# Swapping side chains on a minibinder for phosphoribosyl-AMP cyclohydrolase

The starting design is a 94-residue helical minibinder that sits mostly against loops of its target, a bacterial phosphoribosyl-AMP cyclohydrolase. All structures and binding outcomes here come from computation, not from experiment.

Target sequence: MLTAAQRQLLQFDADGLIPAVVQQHDSGEVLMVAWMDRPALARTLEVGEAVFYSRSRREQWHKGATSGNTQRVLDLRVDCDGDVLLVLVEQQGGGVACHTGARSCFHRRLPGAPADPTDAAPPLADGSR

Starting binder: QSLREREMAYYRQELVPLALEVRRQSPGFQRPDPYLQRLFQLVDRLDYIYPRLSDQEIEATVQEIAALGRRLAAEGASGQGPEIRARRAAAAAQ

Structure prediction before any mutation:
């Protein structure tokens, strides 16, 4: 169970879910994004490994429990509005976070993205970039 | 008893224990062996996104997990597992 202080800080959405950004603790690499409900977050804190709620399976999903590609949790942070988690992890097993076999799930570039981020401006409100 | 339900039940009842046995036989999770890499990639794929896969994709994935898992478990039981995995890793690097 989450503590009262944790529940006060966190803003789960109407479906009882909060998105979690998973980041490798030392490199800063974003590995994946997934969702937790309150039981999955409580389980994560209890076992020290990332446990998510799978929207497509409609159940808890202990990432890597069979394969060994678990995500050991070193820290949990909450964004300024309380509605997003940042999970700092050490990626375990074979070192891959993605079911495609890639280190990070963010291994495909969106066509048309800027090639040099230092030259890119933030997207305009109408999505013109 | 749809096809996907039978395949997922078989996977959970028979192939997950087999994959766990392969993992136990391969401590340190050997990334260089492409057969181990492929087995655990497919396990992760099925565990994570099976509701988004077609029945044909689930069936194919389950069959490949079964074939790889049985081969790797047999290699481990033979006592030659580490040598075989090292040879496959060396061959893949060439």
């Amino acid at each position: 169970m989450l503590t009262a202080a944790q529940r006060q800080l966190l803003q789960f959405d109407a479906d009882g879910l909060i998105p979690a950004v998973v980041q490798q603790h030392d490199s800063g690499e974003v590995l994946m994004v997934a969702w937790m409900d309150r039981p999955a977050l409580a389980r994560t804190l209890e076992v020290g490994e990332a446990v998510f709620y799978s929207r497509s399976r409609r159940e808890q999903w202990h990432k890597g429990a069979t394969s060994g590609n678990t995500q050991r949790v070193l820290d949990l942070r909450v964004d300024c509005d309380g509605d997003v988690l940042l999970v700092l992890v050490e990626q375990q097993g074979g070192g891959v976070a993605c079911h495609t076999g890639a280190r990070s799930c963010f291994h495909r570039r969106l066509p048309g993205a800027p090639a040099d981020p230092t030259d890119a401006a933030p997207p305009l409100a109408d999505g013109s970039r | 008893q749809s096809l996907r339900e039978r395949e997922m039940a078989y996977y959970r009842q028979e192939l997950v224990p087999l994959a766990l046995e392969v993992r136990r036989q391969s401590p340190g999770f050997q990334r260089p062996d492409p057969y181990l890499q492929r087995l655990f990639q497919l396990v992760d794929r099925l565990d994570y996104i099976y509701p988004r896969l077609s029945d044909q994709e689930i069936e194919a994935t389950v069959q490949e997990i079964a074939a790889l898992g049985r081969r790797l478990a047999a290699e481990g039981a033979s006592g030659q597992g580490p040598e075989i995995r090292a040879r496959r890793a060396a061959a893949a690097a060439q």

Helix 1 of the binder brings L20 and R23 to the target's loop around T66. In the binder loop that follows, F29 and R31 lie against the target's G93 and G94. Helix 2 makes the broadest contact, with F40 through P51 running past the target's S56, R57, W61, S67 and H99 to G101.

Each variant is built on the best design so far, the baseline, and compared with it. Swaps always name binder residues.

Variant 1. R31S+D47V+Y48N makes predicted binding much weaker. In the baseline, R31 touches the target's G94, the backbone of D47 hydrogen-bonds to its R57, and Y48 rests against its W61 and H99. The variant has no reliable placement, so its contacts cannot be read and no single swap can be blamed.

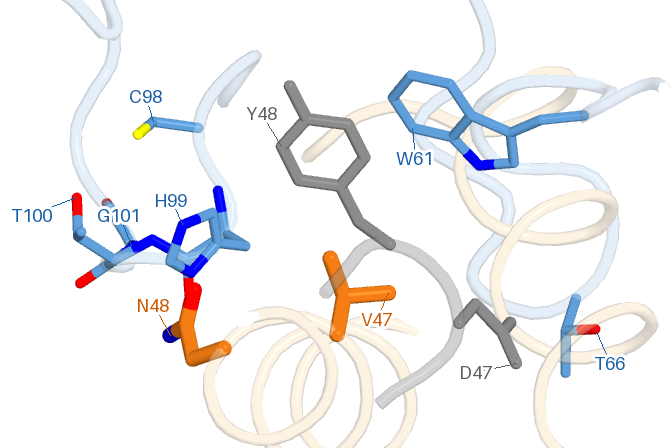
Y48N and D47V, overlaid on the baseline pose near target W61, T66 and H99, with old side chains in gray, new ones in orange and target residues in blue. In every panel, a dashed line is a polar contact in that particular model; only those that persist from model to model count as bonds in the text.

Variant 2. Predicted affinity after R45L+D47N+P51Q stands far below the baseline's. L45 moves against the target's H99, N47 keeps the backbone bond to R57, and Q51 hydrogen-bonds to S56 but gives up proline's contact with R57. Elsewhere, binder Y48 gains a bond to the backbone of target H62, while R23 loses target G68 and R31 loses G94. These mixed changes do not clearly explain so large a drop.

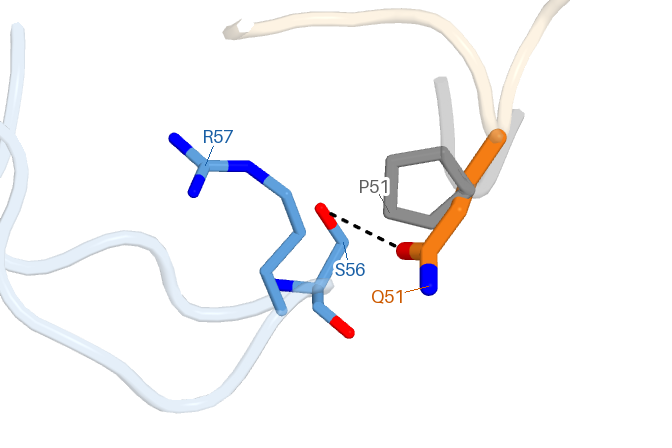
P51Q beside target S56 and R57.

Variant 3. Against the baseline, A19H+R31Y+Y50M likely loses on binding by a wide margin. H19 hydrogen-bonds to the backbone of target T66 and S67, where alanine only grazed T66. But Y31 has no lasting contact, M50 hardly reaches the R57 that tyrosine leaned on, and the binder shifts, pulling its P51 off target S56. The new bonds may come at the expense of the overall fit.

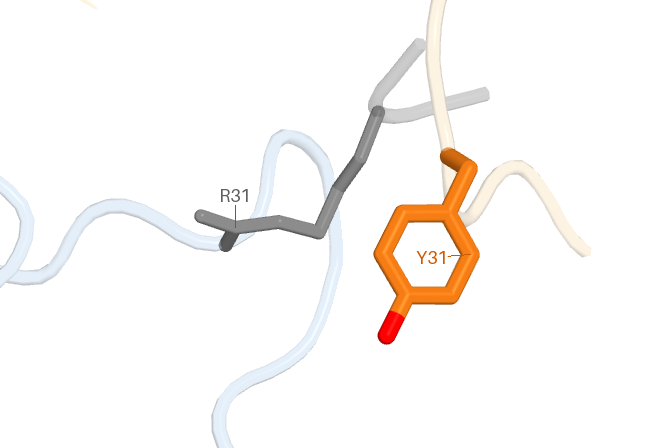
R31Y, with the old binder overlaid on the new pose and no target residue near enough to draw.

Variant 4. With L20N introduced, computed affinity falls sharply. Leucine sits against the target's T66, and with asparagine the model finds no convincing pose. The two are similar in size, which suggests that a nonpolar surface matters here, whether for covering threonine's methyl group or for holding the binder's helices together.

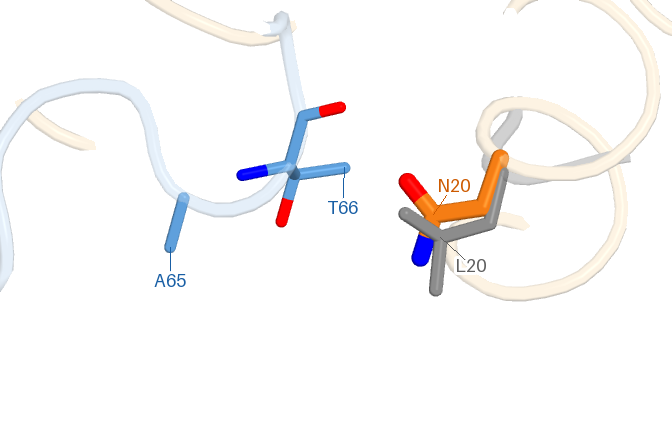
L20N, overlaid on the baseline pose beside target A65 and T66.

Variant 5. A19D makes predicted binding far weaker and leaves the pose uncertain. Alanine only brushes the target's T66, but a light contact can still be a sensitive one. There may be little room for a larger side chain so near the loop, especially one whose charge needs water or a partner.

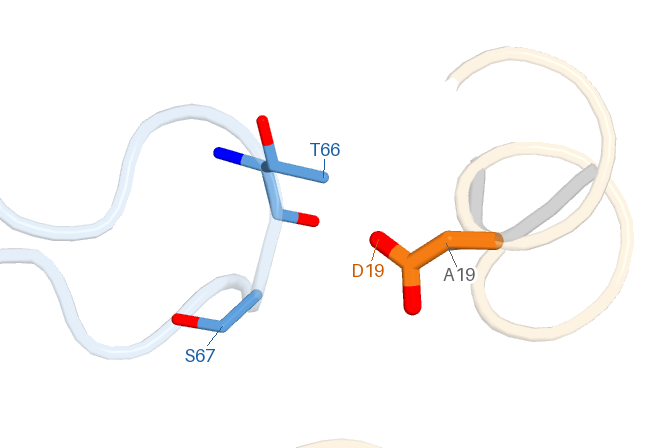
A19D, overlaid on the baseline pose near target T66 and S67.

Variant 6. Predicted affinity after Y48D stands above the baseline's. Aspartate keeps tyrosine's contacts with target W61 and H99, and adds a hydrogen bond to W61 and a salt bridge with K63. A short carboxylate seems well suited to a spot with an indole NH and a lysine in reach. Binder V16 and D47 also pick up target T66, though R31 slips off G94. This becomes the baseline.

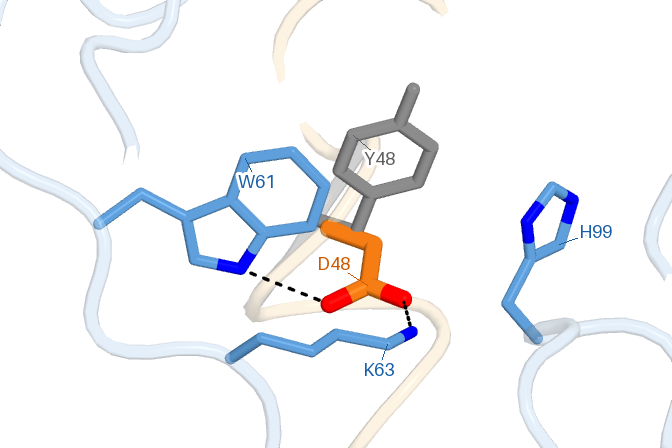
Y48D among target W61, K63 and H99.

Variant 7. Against the baseline, F29W likely ties on binding. Phenylalanine now lies across the target's G93 and G94, whereas tryptophan touches only G94. Either flat ring can rest on exposed glycine backbone, and the larger one appears to add nothing. F29 stays.

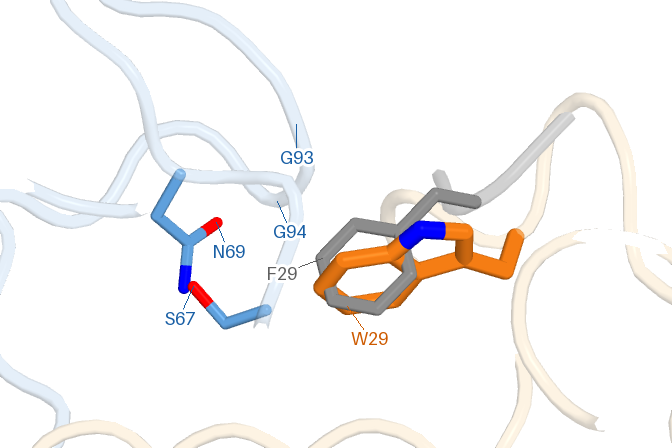
F29W near target S67, N69, G93 and G94.

Variant 8. With F29D+Q41R+Y50E introduced, modelled affinity drops steeply. The swaps put charges in place of the rings that meet target G93, G94 and R57, and of the glutamine that bonds to the backbone of T100. Glutamate might look like a natural partner for R57, but no dependable pose emerges to show such a pair.

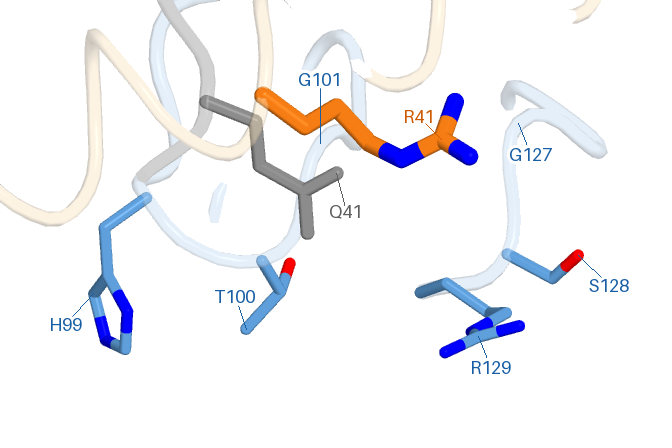
Q41R near target H99, T100 and G101.

Variant 9. D44N makes computed binding much weaker, with no trustworthy pose. Aspartate hydrogen-bonds to the target's S67 and N69 and nestles against H99. Asparagine has nearly the same shape, but loses the charge and trades an acceptor oxygen for a donor. The site probably needs the full carboxylate.

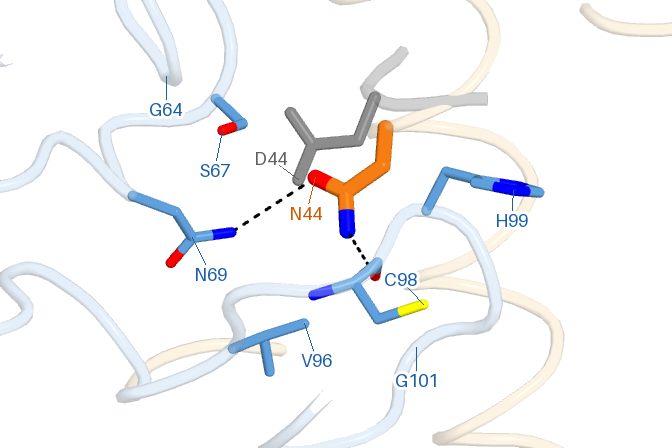
D44N among target S67, N69 and H99.

Variant 10. Predicted affinity after Q41A stands far below the baseline's. Glutamine hydrogen-bonds to the backbone of target T100 and lies along T100 and G101, while alanine only skims that loop. The loss of both reach and a polar tip is the likely cause.

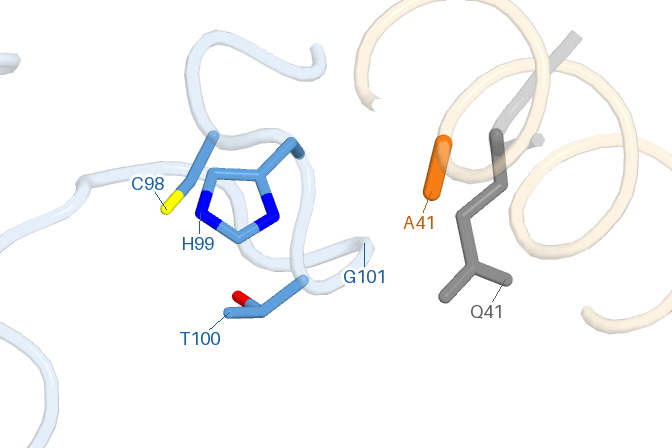
Q41A beside target H99, T100 and G101.

Variant 11. D47E likely ties with the baseline on binding. Glutamate preserves the hydrogen bond to target T66 and the one from its own backbone to R57, and binder Q30 comes to touch target G93. This position seems to have room for a longer acid, but with no predicted gain, D47 stays.

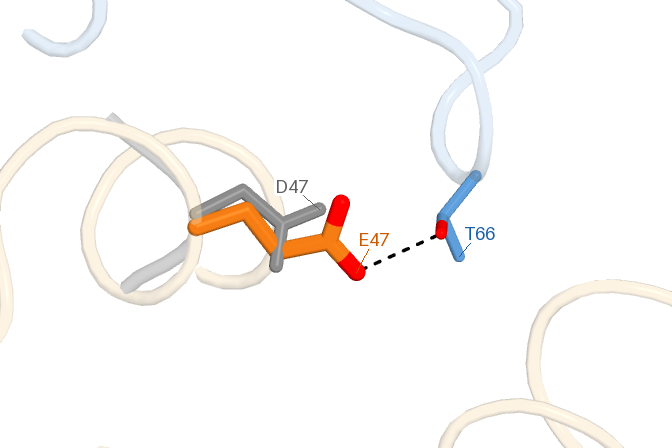
D47E beside target T66.

Variant 12. With P32I+Q80E+P82E introduced, predicted affinity rises. None of these positions holds a steady contact with the target, before or after. Nearby, though, binder Q30 gains a hydrogen bond to the backbone of target S67 and R31 gains one to that of Q91, while F29 leaves G93. Removing proline 32 may let the binder's loop settle differently, but the distant glutamates could also contribute. All three swaps join the baseline.

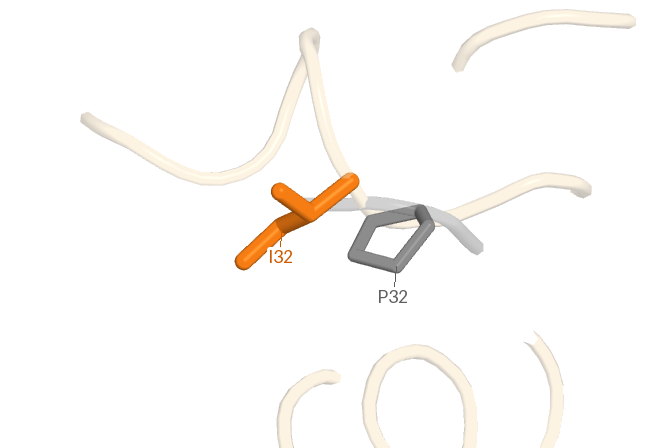
P32I, with no target residue close enough to draw.

Variant 13. D44E+D48I+R52Y makes predicted binding much weaker, and the binder cannot be placed with confidence. R52Y removes a positive charge close to the target's R55, which sounds helpful. However, D44E lengthens the acid that bonds to target S67 and N69, and D48I removes the partner for K63. Either could outweigh any relief.

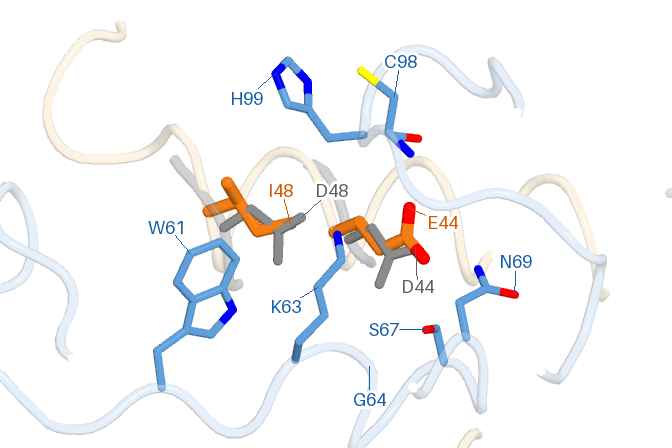
D48I and D44E, overlaid on the baseline pose near target W61, K63, S67, N69 and H99.

Variant 14. Computed affinity after V16Q+R23I+Q41R stands far below the baseline's, without a credible pose. V16Q makes a nonpolar contact with target T66 polar, and isoleucine cannot supply R23's hydrogen bonds to the backbone of A65 and T66. Q41R again replaces the partner of target T100, though other swaps accompany it both times, so its own cost is unknown.

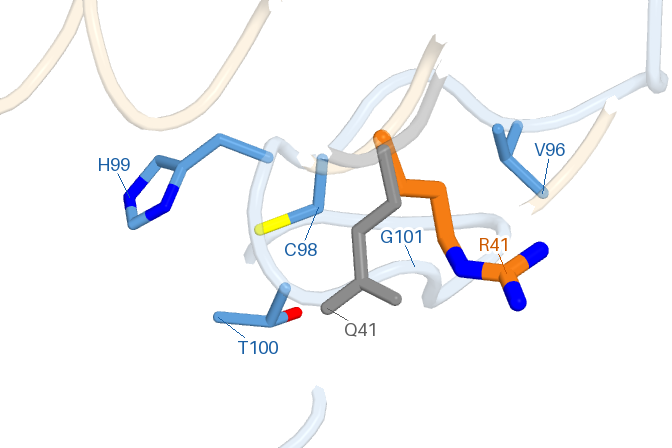
Q41R, overlaid on the baseline pose near target H99, T100 and G101.

Variant 15. Against the baseline, A19V+Q30L+R31Q likely loses on binding. V19 makes fuller contact with target T66, and Q31 removes a positive charge near R103 while still bonding to the backbone of G93. Yet Q31 drops the bond to target Q91, and L30 cannot make glutamine's bonds to S67 and N69. The loop's lost hydrogen bonds are a plausible explanation.

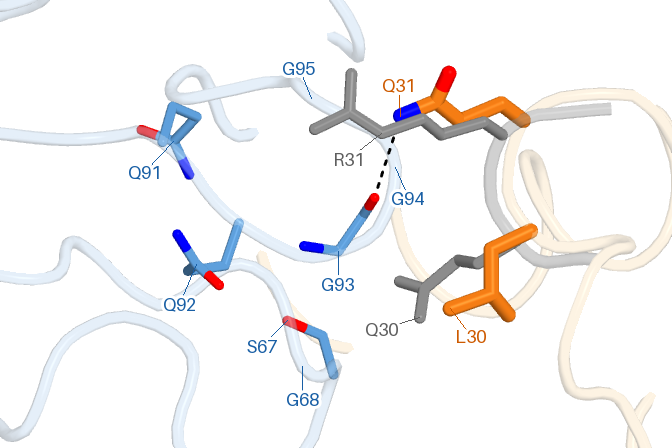
R31Q and Q30L near target S67, Q91, G93 and G94.

Variant 16. With F40D+D47N+D48R introduced, predicted affinity falls a long way, and no pose is convincing. F40D replaces the ring against target S67 with a charge, and D47N neutralizes the acid bonded to T66. D48R puts a positive residue where aspartate paired with target K63, so repulsion may be part of the problem.

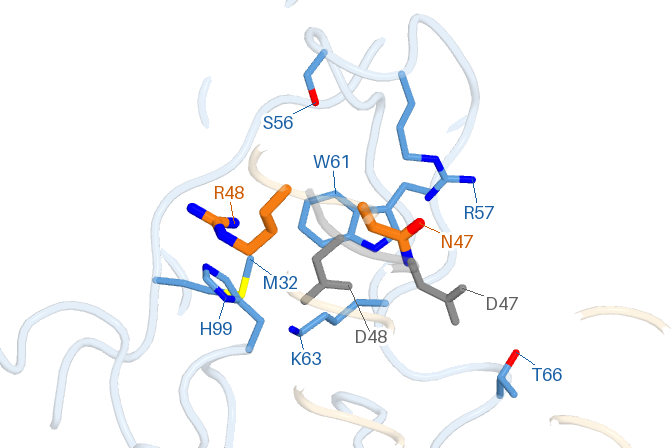
D48R and D47N, overlaid on the baseline pose near target R57, W61, K63, T66 and H99.

Variant 17. Y11L+R23K+I49P makes modelled binding far weaker. L11 loses tyrosine's faint touch on target T66, K23 loses arginine's hold on that loop, and P49 leaves H99 for S54, R57 and W61. The binder shifts, so that its M8 and R12 meet target T66 in place of V16 and L20. Proline may distort helix 2, and lysine may not match arginine's forked donor group.

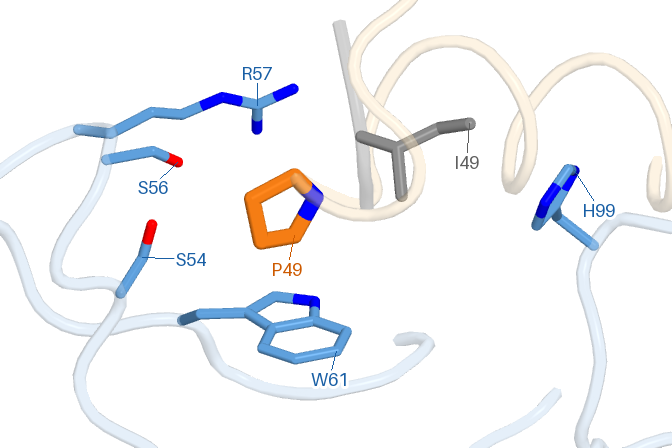
I49P near target S54, R57, W61 and H99.

Variant 18. Predicted affinity after A19L+R23N+F40S stands far below the baseline's, and the pose is unresolved. All three positions face the target's loop from A65 to G68. Leucine could crowd it, asparagine may fall short of the backbone that arginine reaches, and serine offers S67 much less surface than phenylalanine does.

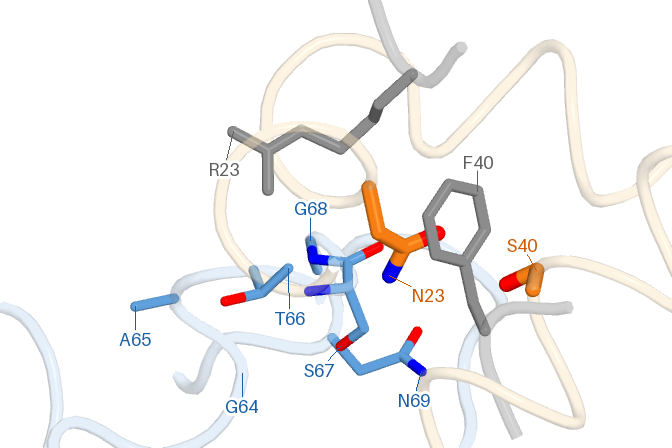
R23N and F40S, overlaid on the baseline pose along target G64 to N69.

The best design overall is variant 12, which carries P32I+Y48D+Q80E+P82E. Its predicted binding is far better than the starting design's, and its interface is modelled with confidence.

Final binder: QSLREREMAYYRQELVPLALEVRRQSPGFQRIDPYLQRLFQLVDRLDDIYPRLSDQEIEATVQEIAALGRRLAAEGASGEGEEIRARRAAAAAQ

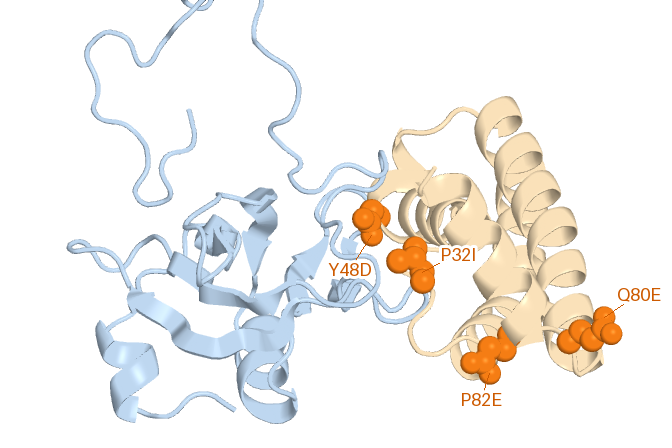
The final complex, with the target in pale blue, the binder in pale orange and the side chains that differ from the start as orange spheres.

What does this target want from a binder? The predictions favor well-placed polar groups on helix 2: aspartate at 44 for target S67 and N69, aspartate at 48 for W61 and K63, and glutamine at 41 for the backbone of T100. They also favor leucine at 20 against target T66, with a small alanine beside it at 19. Single swaps support each of these choices, and show that position 47 accepts either acid and position 29 either phenylalanine or tryptophan.

The evidence elsewhere comes from grouped swaps and contacts, so it is less certain. It favors keeping R23, Q30 and R31 to hydrogen-bond with the target's exposed loop backbone, and V16, F40, I49, Y50 and P51 for close surface contact. I32, E80 and E82 help as a set, despite lying off the interface.

The models argue against neutralizing D44, trimming Q41 to alanine, or putting asparagine at 20 or aspartate at 19. More tentatively, avoid a positive charge facing target K63, a proline at 49, and swaps that add one contact while disturbing the hydrogen bonds already in place.